The target is the FlgN protein from Planctomycetaceae.

Target sequence: MTSTEMIDYFKLFSVRLEYSKALLKLSFQQQDLINQDDYSGLLDVLGKKQRLLGQLDQYKKQLPALWEKWKSDRDQLPEEKRESCERILSESEAVLAKLLENEDTSTQCMVDRRDRTKQQIQSLNQGEKVGEAYRDSLAPVTHRHLNIDQ

Starting antibody Fv, with heavy (HC) and light (LC) chains each numbered sequentially: VH: EVQLVESGGGVVQPGRSLRLSCAASGFTFSKYNMHWVRQAPGKGPEWVAVIGPDGSNPHSADSVKGRFTISRDNSFNTLYLQMNSLGPEDTAVYYCARGGPLLGLLPQLDNFYFWGQGTLVTVSS VL: QSVLTQPPSVSGAPGQRVTISCTGSSSNIGGLFFVHWYQQLPGRAPKLLIFDNNERPSGVPDRFSGSKSGTSASLAITGLQTEDEAYYYCQSLLIELDALVFGGGTKVTVL

Backbone model:
């Protein structure tokens, strides 16, 4: 409990990166499922995204303290370890940027499909059930929890 | 020395409930993720559930989702597993295991150095 | 069928080297994920043998070693001894389910 435990920054930053990459993979799967009109699959992807975002939310709560400790410790790490951590952090920023781009694209694609589906469903008199299920699968919780960096 | 002692196992009929306990000592219980892991006869271990140091963020395997609930009481240094709607597939030795420390990040990366001796649950008609 | 695939058994004579594979996918062993290995004697809880791919806990002999490449991990036992006869399990994260998963196990037999 006392003073000698070293924070394994590589493990912690690697884990954050891997969860971010898993979210990006799910974001690509979401795009494919939208294109296939597979709403059951969309609900499944939303559930998986919510679980992974819950883990990153736990990480986010500790992130300010982790950043302060990292800034204090990084110059004391062996050069190879420090460089490895910095590469992981840089890759995380790239993954998060791509995730945000894909989420914006998916949101626009789903808005466009909603509008087309609305027109088709109004002509078929079935529109509100499909639109509500689709909107619920996109629940704002997923987008609200996508704030990974302060 | 770290000790984990499970109790509450036994023979039950399908559809019934059991509550397992794990008494922890020799460490600051409230600083660690805690897990349940089970092992059916002749099979490998199967992770069952995890709970964070403060009792937050419980999560369980799909095989027990909705039937099993993990909880903890840090004032009594005790971990619990409430098992409802038990079936024959739940027959196993149930272990409690200590996960990661204070940072508690991403307990699904935990390794298990400290295990209890296990408590046997047999579900038979 | 296990998410992490191990051979059901391997064998070797005393003094030989044996390896145990643990094969998964990009969703568990692949990438920057961490693999742990356990030894289990009959009637006992599993014992941590290797953690974080290749680290040994205090008290584990250096004839046990772990490695990871691609979507597979490997446990090697050199200088095989009769007390090494046991079951061995790998463990990793399955990211899609946010779950810990174990391999099906490998029985090591010392001839």
């Amino acid at each position: 409990m006392t003073s000698t435990e070293m924070i394994d920054y590589f493990k912690l930053f690697s884990v954050r990166l891997e969860y971010s990459k898993a979210l990006l993979k799910l974001s690509f799967q979401q795009q494919d499922l939208i294109n296939q009109d597979d709403y059951s699959g969309l609900l499944d992807v939303l559930g998986k995204k919510q679980r992974l975002l819950g883990q990153l939310d736990q990480y986010k709560k500790q992130l300010p303290a982790l950043w302060e400790k990292w800034k204090s410790d990084r110059d004391q790490l062996p050069e190879e370890k420090r460089e490895s951590c910095e590469r992981i952090l840089s890759e995380s920023e790239a993954v998060l940027a791509k995730l945000l781009e894909n989420e914006d694209t998916s949101t626009q694609c789903m808005v466009d499909r909603r509008d087309r589906t609305k027109q088709q469903i109004q002509s078929l008199n079935q529109g509100e059930k499909v639109g509500e299920a689709y909107r619920d699968s996109l629940a704002p919780v997923t987008h609200r929890h996508l704030n990974i960096d302060q | 020395e770290v000790q984990l002692v499970e109790s509450g196992g036994g023979v039950v009929q399908p559809g019934r409930s059991l509550r397992l306990s794990c008494a922890a000592s020799g460490f600051t219980f409230s600083k660690y993720n805690m897990h349940w892991v089970r092992q059916a006869p002749g099979k490998g271990p199967e992770w069952v559930a995890v709970i964070g140091p403060d009792g937050s963020n419980p999560h369980s395997a799909d095989s027990v989702k909705g039937r099993f609930t993990i909880s903890r009481d840090n004032s009594f240094n005790t971990l619990y597993l409430q098992m409802n709607s038990l079936g024959p597939e739940d027959t196993a030795v149930y272990y409690c295991a200590r996960g990661g420390p204070l940072l508690g990040l991403l307990p699904q990366l935990d390794n298990f150095y400290f295990w209890g001796q296990g408590t046997l649950v047999t579900v038979s008609s | 069928q296990s998410v992490l695939t191990q051979p059901p058994s391997v064998s070797g004579a005393p003094g030989q080297r044996v390896t145990i594979s643990c094969t998964g996918s990009s969703s568990n062993i692949g990438g920057l994920f961490f693999v742990h290995w356990y030894q289990q004697l009959p009637g006992r809880a599993p014992k941590l043998l290797i953690f974080d791919n290749n680290e040994r806990p205090s008290g584990v002999p250096d004839r046990f070693s772990g490695s990871k490449s691609g979507t597979s991990a490997s446990l090697a036992i050199t200088g095989l001894q009769t007390e090494d006869e046991a079951y061995y399990y790998c463990q990793s994260l399955l990211i899609e389910l946010d779950a810990l998963v174990f391999g099906g196990g490998t029985k090591v037999t010392v001839l």

All structures and effects on binding described here are computed predictions, not laboratory measurements.

Variant 1 substitutes L to R at HC position 105 in CDR-H3 and F to L at LC position 33 in CDR-L1. The original leucine rests against target L12, Y59 and Q62, and the phenylalanine against target E18. Predicted binding is improved, and this becomes the current lead. HC R105 has no stable partner, while LC L33 still meets E18. The pose shifts: HC L106 leaves target V15 for Y59, Q62 and L63, and LC E96 loses its salt bridge to target K25. The repacking may explain the gain, but neither substitution can be credited alone.

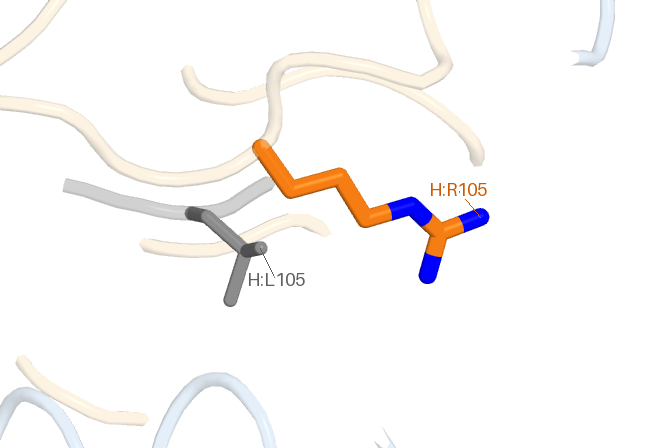
L to R at HC position 105, with the old binder overlaid on the new pose, the old side chain gray and the new orange; target residues, otherwise blue, are too distant to appear. Each close-up shows one of several predicted models, with close polar atoms joined by dashes; the text follows the consensus of the predictions, so the two can differ.

Variant 2 substitutes G to R at HC position 104 in CDR-H3 and D to E at LC position 98 in CDR-L3. The glycine has no lasting contact, while the aspartate hydrogen-bonds to target Y19 and lies against Q55. Predicted affinity decreases sharply relative to the current lead. HC R104 hydrogen-bonds to the backbone of target M6, and LC E98 touches target R51 and Q55 but loses the Y19 bond, a possible cause.

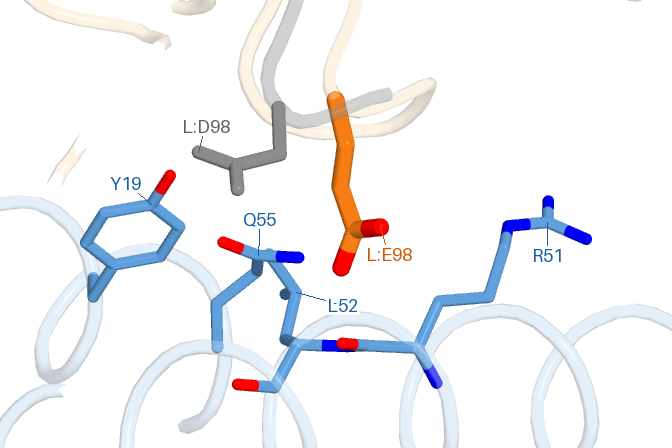
D to E at LC position 98, with target Y19, R51, L52 and Q55.

Variant 3 makes only the substitution D to E at LC position 98, the hydrogen-bond partner of target Y19. This binder is predicted to bind much more weakly. The glutamate again meets target R51 and Q55 without bonding to Y19, and LC L32 loses its packing against target E18. Since the charge is unchanged, the extra methylene probably puts the carboxylate out of position.

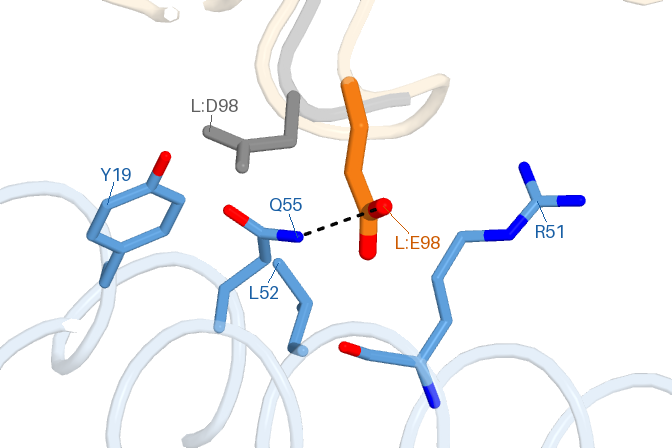
D to E at LC position 98, among target Y19, R51, L52 and Q55.

Variant 4 substitutes L to R at HC position 103, L to P at LC position 33 and L to F at LC position 93. These leucines respectively graze target T4 and E5, rest against E18, and brush V15 and Y19. Together the substitutions appear to leave modelled binding about the same, and they are not kept. HC R103 and LC F93 remain marginal, and LC P33 retains E18. New contacts from LC N28 and I29 may offset losses at HC D62 and LC L32.

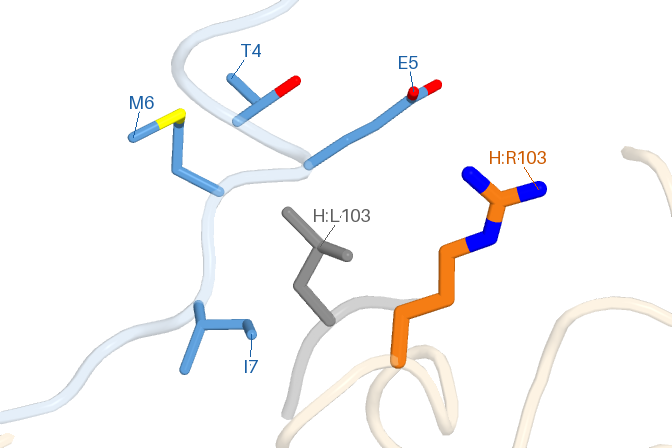
L to R at HC position 103, with target T4, E5, M6 and I7.

Variant 5 pairs Y to E at HC position 113 in CDR-H3 with D to E at LC position 98. The tyrosine has no regular target partner, while the aspartate engages target Y19 and Q55. Predicted binding is impaired. HC E113 stays unengaged, and LC E98 hydrogen-bonds to Q55, which apparently does not make up for losing Y19.

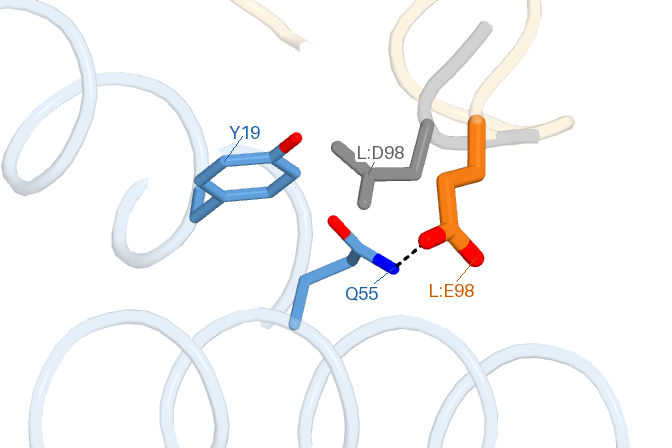
D to E at LC position 98, with target Y19 and Q55.

Variant 6 substitutes N to I at HC position 57 in CDR-H2, with I to F at LC position 95 and D to S at LC position 98 in CDR-L3. The asparagine skims target Q58 and Q62, the isoleucine sits against E18 and Y19, and the aspartate bonds to Y19. Against the current lead, computed affinity decreases greatly. The binder cannot be placed reliably, so its new contacts are unknown. Disturbing two partners of Y19 at once is a plausible cause.

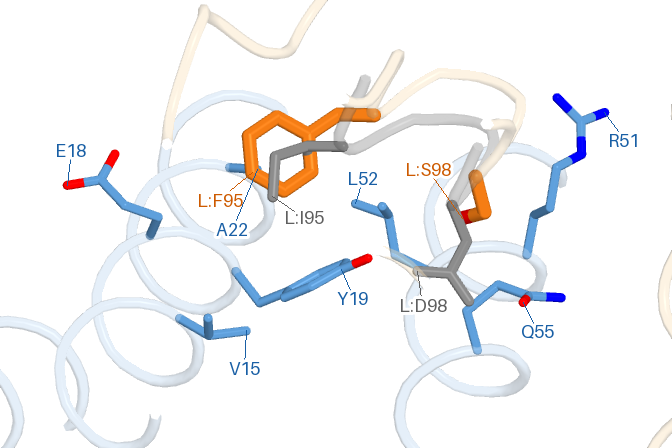
I to F at LC position 95 and D to S at LC position 98, with target residues including E18, Y19, R51 and Q55.

Variant 7 substitutes D to N at HC position 110, a CDR-H3 site without a persistent target contact. The binder is now expected to bind more strongly and becomes the current lead. HC N110 is also unengaged, but the pose moves. HC H59 gains target R51, LC F34 gains V15 and LC I95 gains A22, while HC D62 loses its salt bridge to R51 and HC L106 leaves target L12 and Q62. Removing the charge may act indirectly through loop shape.

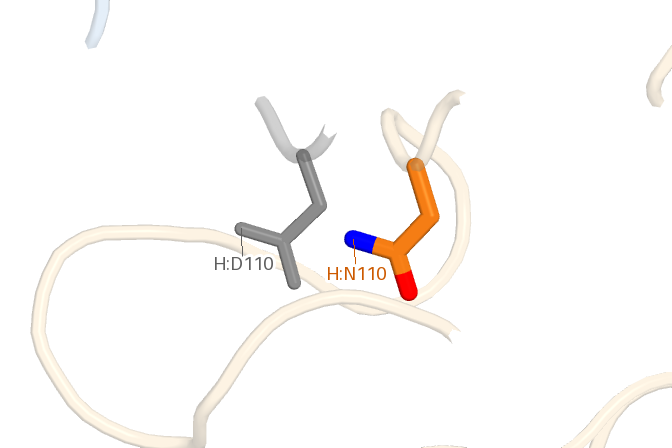
D to N at HC position 110, with no target residue near enough to show.

Variant 8 substitutes G to L at HC position 100 and L to D at HC position 109 in CDR-H3, and L to R at LC position 100 in CDR-L3. None of the three consistently touches the target in the current lead. The combination appears to improve predicted binding and is carried forward. The new residues add no favorable target contact, and LC R100 even approaches the like charge of target R51. However, the pose shifts so that HC N57 forms a backbone hydrogen bond with R51, HC R105 meets target L63 and HC L106 regains target L12. The benefit is probably indirect and cannot be assigned to one substitution.

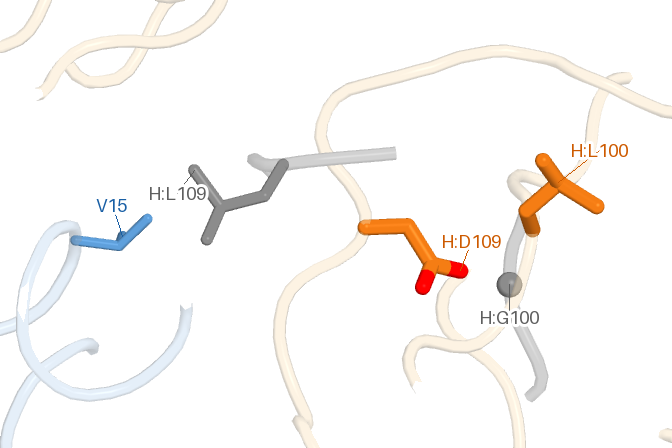
L to D at HC position 109 and G to L at HC position 100, with target V15.

Variant 9 substitutes R to G at HC position 105 and I to V at LC position 29 in CDR-L1. The arginine leans on target L63, and the isoleucine has no stable partner. Predicted binding is roughly preserved, so the current lead stands. Neither new residue engages the target, and HC L106 loses target Y59. The side chain at HC position 105 seems dispensable here.

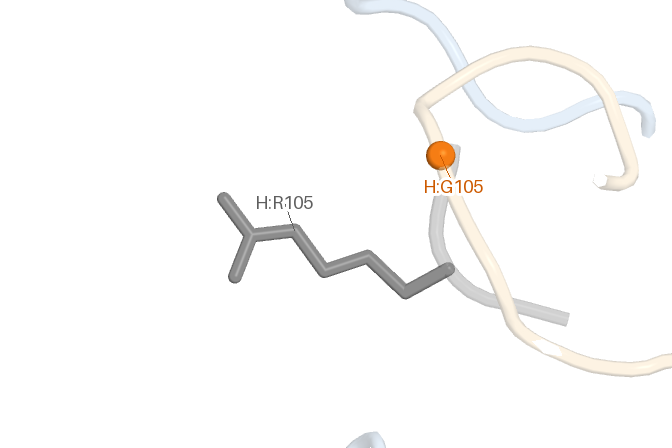
R to G at HC position 105, with the old binder overlaid on the new pose and no target residue within range.

Variant 10 substitutes N to L at HC position 57 and S to P at LC position 27 in CDR-L1. The asparagine has a backbone hydrogen bond with target R51, and the serine grazes K25. Modelled affinity decreases from that of the current lead. HC L57 keeps the bond and adds target Q58, while LC P27 disengages. Despite gains elsewhere, the LC L32 backbone bond with target E18 and CDR-H3 packing against target L12 and L63 disappear, which may account for the decline.

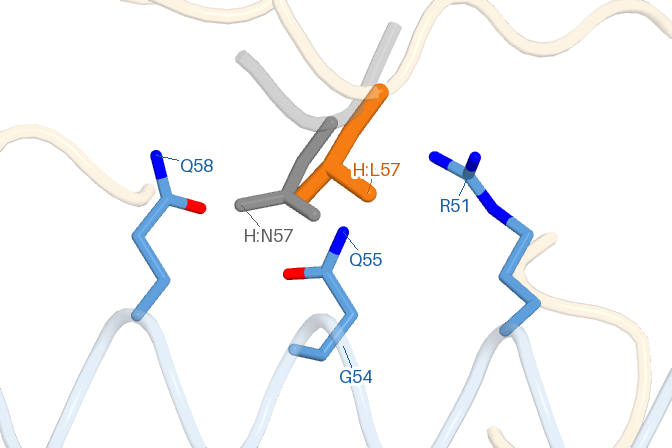
N to L at HC position 57, with target R51, G54, Q55 and Q58.

Variant 11 substitutes S to E at HC position 56 in CDR-H2 and L to R at LC position 32 in CDR-L1. The serine is unengaged, while the leucine lies against target S14, E18 and I88. This binder is predicted to bind about as strongly as before and is not adopted. LC R32 keeps those contacts and the backbone bond, its aliphatic stem probably standing in for leucine. Salt bridges form from LC R32 to target E91 and from HC E56 to target K61, perhaps offset by lost packing against target L12 and L63.

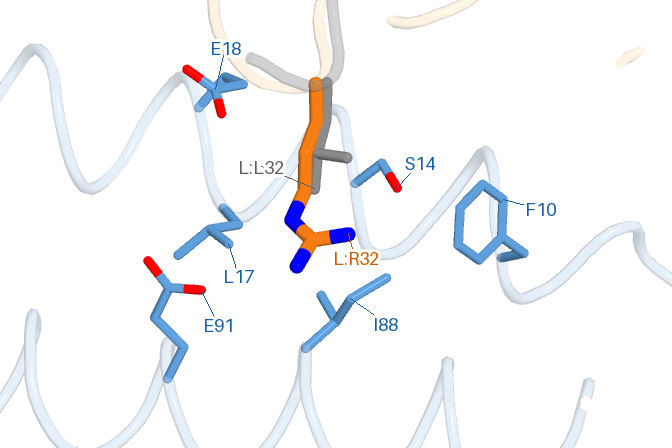
L to R at LC position 32, with target residues including S14, E18, I88 and E91.

Variant 12 substitutes P to I at HC position 58, P to A at HC position 107 and G to N at LC position 31. HC P107 in CDR-H3 presses against target Q58 and Q62, while HC P58 and LC G31 only brush target R51 and E18, respectively. The set appears to impair predicted binding severely. In a shifted pose, HC A107 merely grazes target K11, the other two disengage, and HC N57 loses its bond with R51. Replacing two prolines and a glycine may reshape the loops, though their separate effects are unresolved.

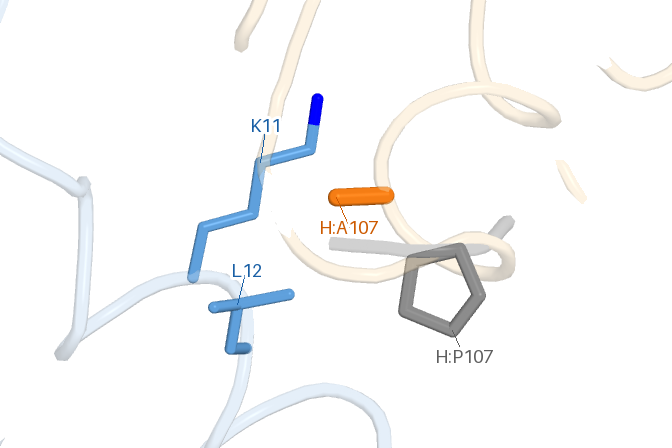
P to A at HC position 107, with target K11 and L12 and the old binder overlaid on the new pose.

Variant 13 substitutes D to N at LC position 52 in CDR-L2, where the aspartate forms a salt bridge with target K11. Computed binding is impaired. LC N52 still touches K11, but the bridge is gone. The two side chains are similar in size, so the charge is probably what matters.

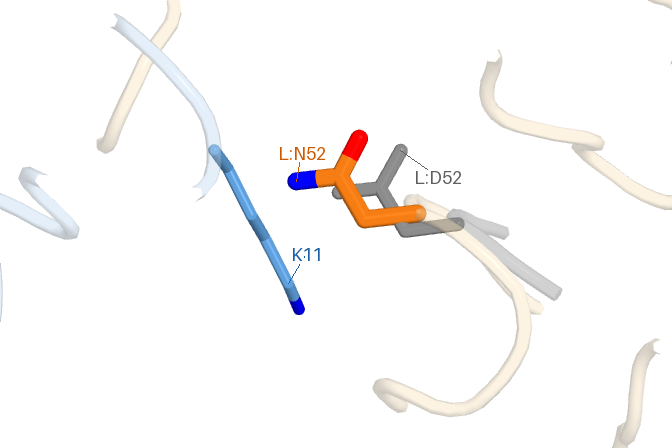
D to N at LC position 52, with target K11.

Variant 14 substitutes G to S at LC position 31 in CDR-L1 and E to S at LC position 55 in CDR-L2. The glycine skims target E18, and the glutamate forms a salt bridge with target K11 near the like-charged D8. Predicted affinity decreases relative to the current lead. LC S31 settles against E18, LC S55 disengages, and some packing against target Y19, Q62 and L63 is lost. Either the missing bridge or the loss of glycine's flexibility could be responsible.

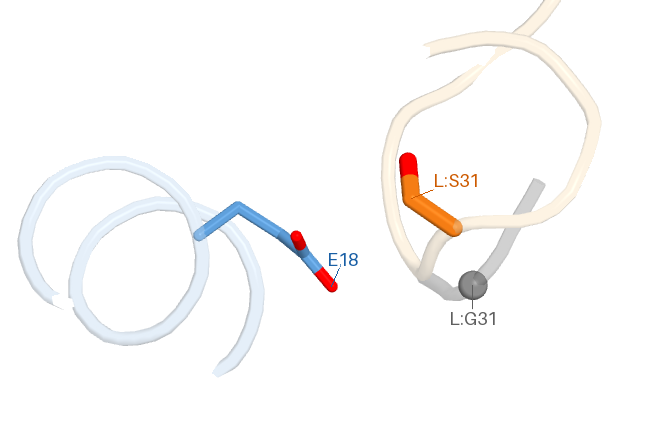
G to S at LC position 31, with target E18.

The best design overall is variant 8, which also carries the substitutions of variants 1 and 7. It is predicted to bind far better than the starting design, with a confidently modelled interface.

Final sequence: VH: EVQLVESGGGVVQPGRSLRLSCAASGFTFSKYNMHWVRQAPGKGPEWVAVIGPDGSNPHSADSVKGRFTISRDNSFNTLYLQMNSLGPEDTAVYYCARGLPLLGRLPQDNNFYFWGQGTLVTVSS VL: QSVLTQPPSVSGAPGQRVTISCTGSSSNIGGLLFVHWYQQLPGRAPKLLIFDNNERPSGVPDRFSGSKSGTSASLAITGLQTEDEAYYYCQSLLIELDARVFGGGTKVTVL

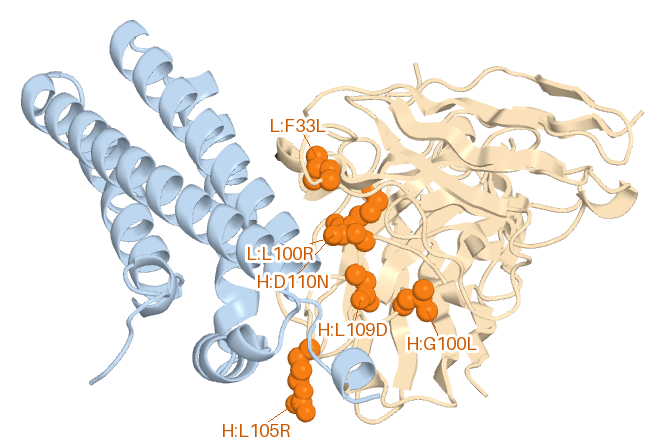
The whole final complex, with the target pale blue, the binder pale orange and side chains that differ from the start as orange spheres.

For this target, the predictions most clearly favor two aspartates: LC D98, whose short side chain suits target Y19, R51 and Q55, and LC D52, whose charge pairs with target K11, probably helped by LC E55. Nonpolar side chains provide much of the packing. LC L32, L33, F34 and I95 cover the target helix from K11 to A22, although arginine appears tolerated at LC position 32. HC L106 and P107 cover target L12, Q58, Y59 and Q62, while HC N57 and H59 hold R51.

Away from direct contact, the predictions prefer asparagine to aspartate at HC position 110, and favor HC L100, HC D109 and LC R100 as a set. They disfavor lengthening LC D98, neutralizing LC D52, and replacing HC P58, HC P107 and LC G31 together. Extra salt bridges need not improve predicted binding when existing packing is lost in exchange.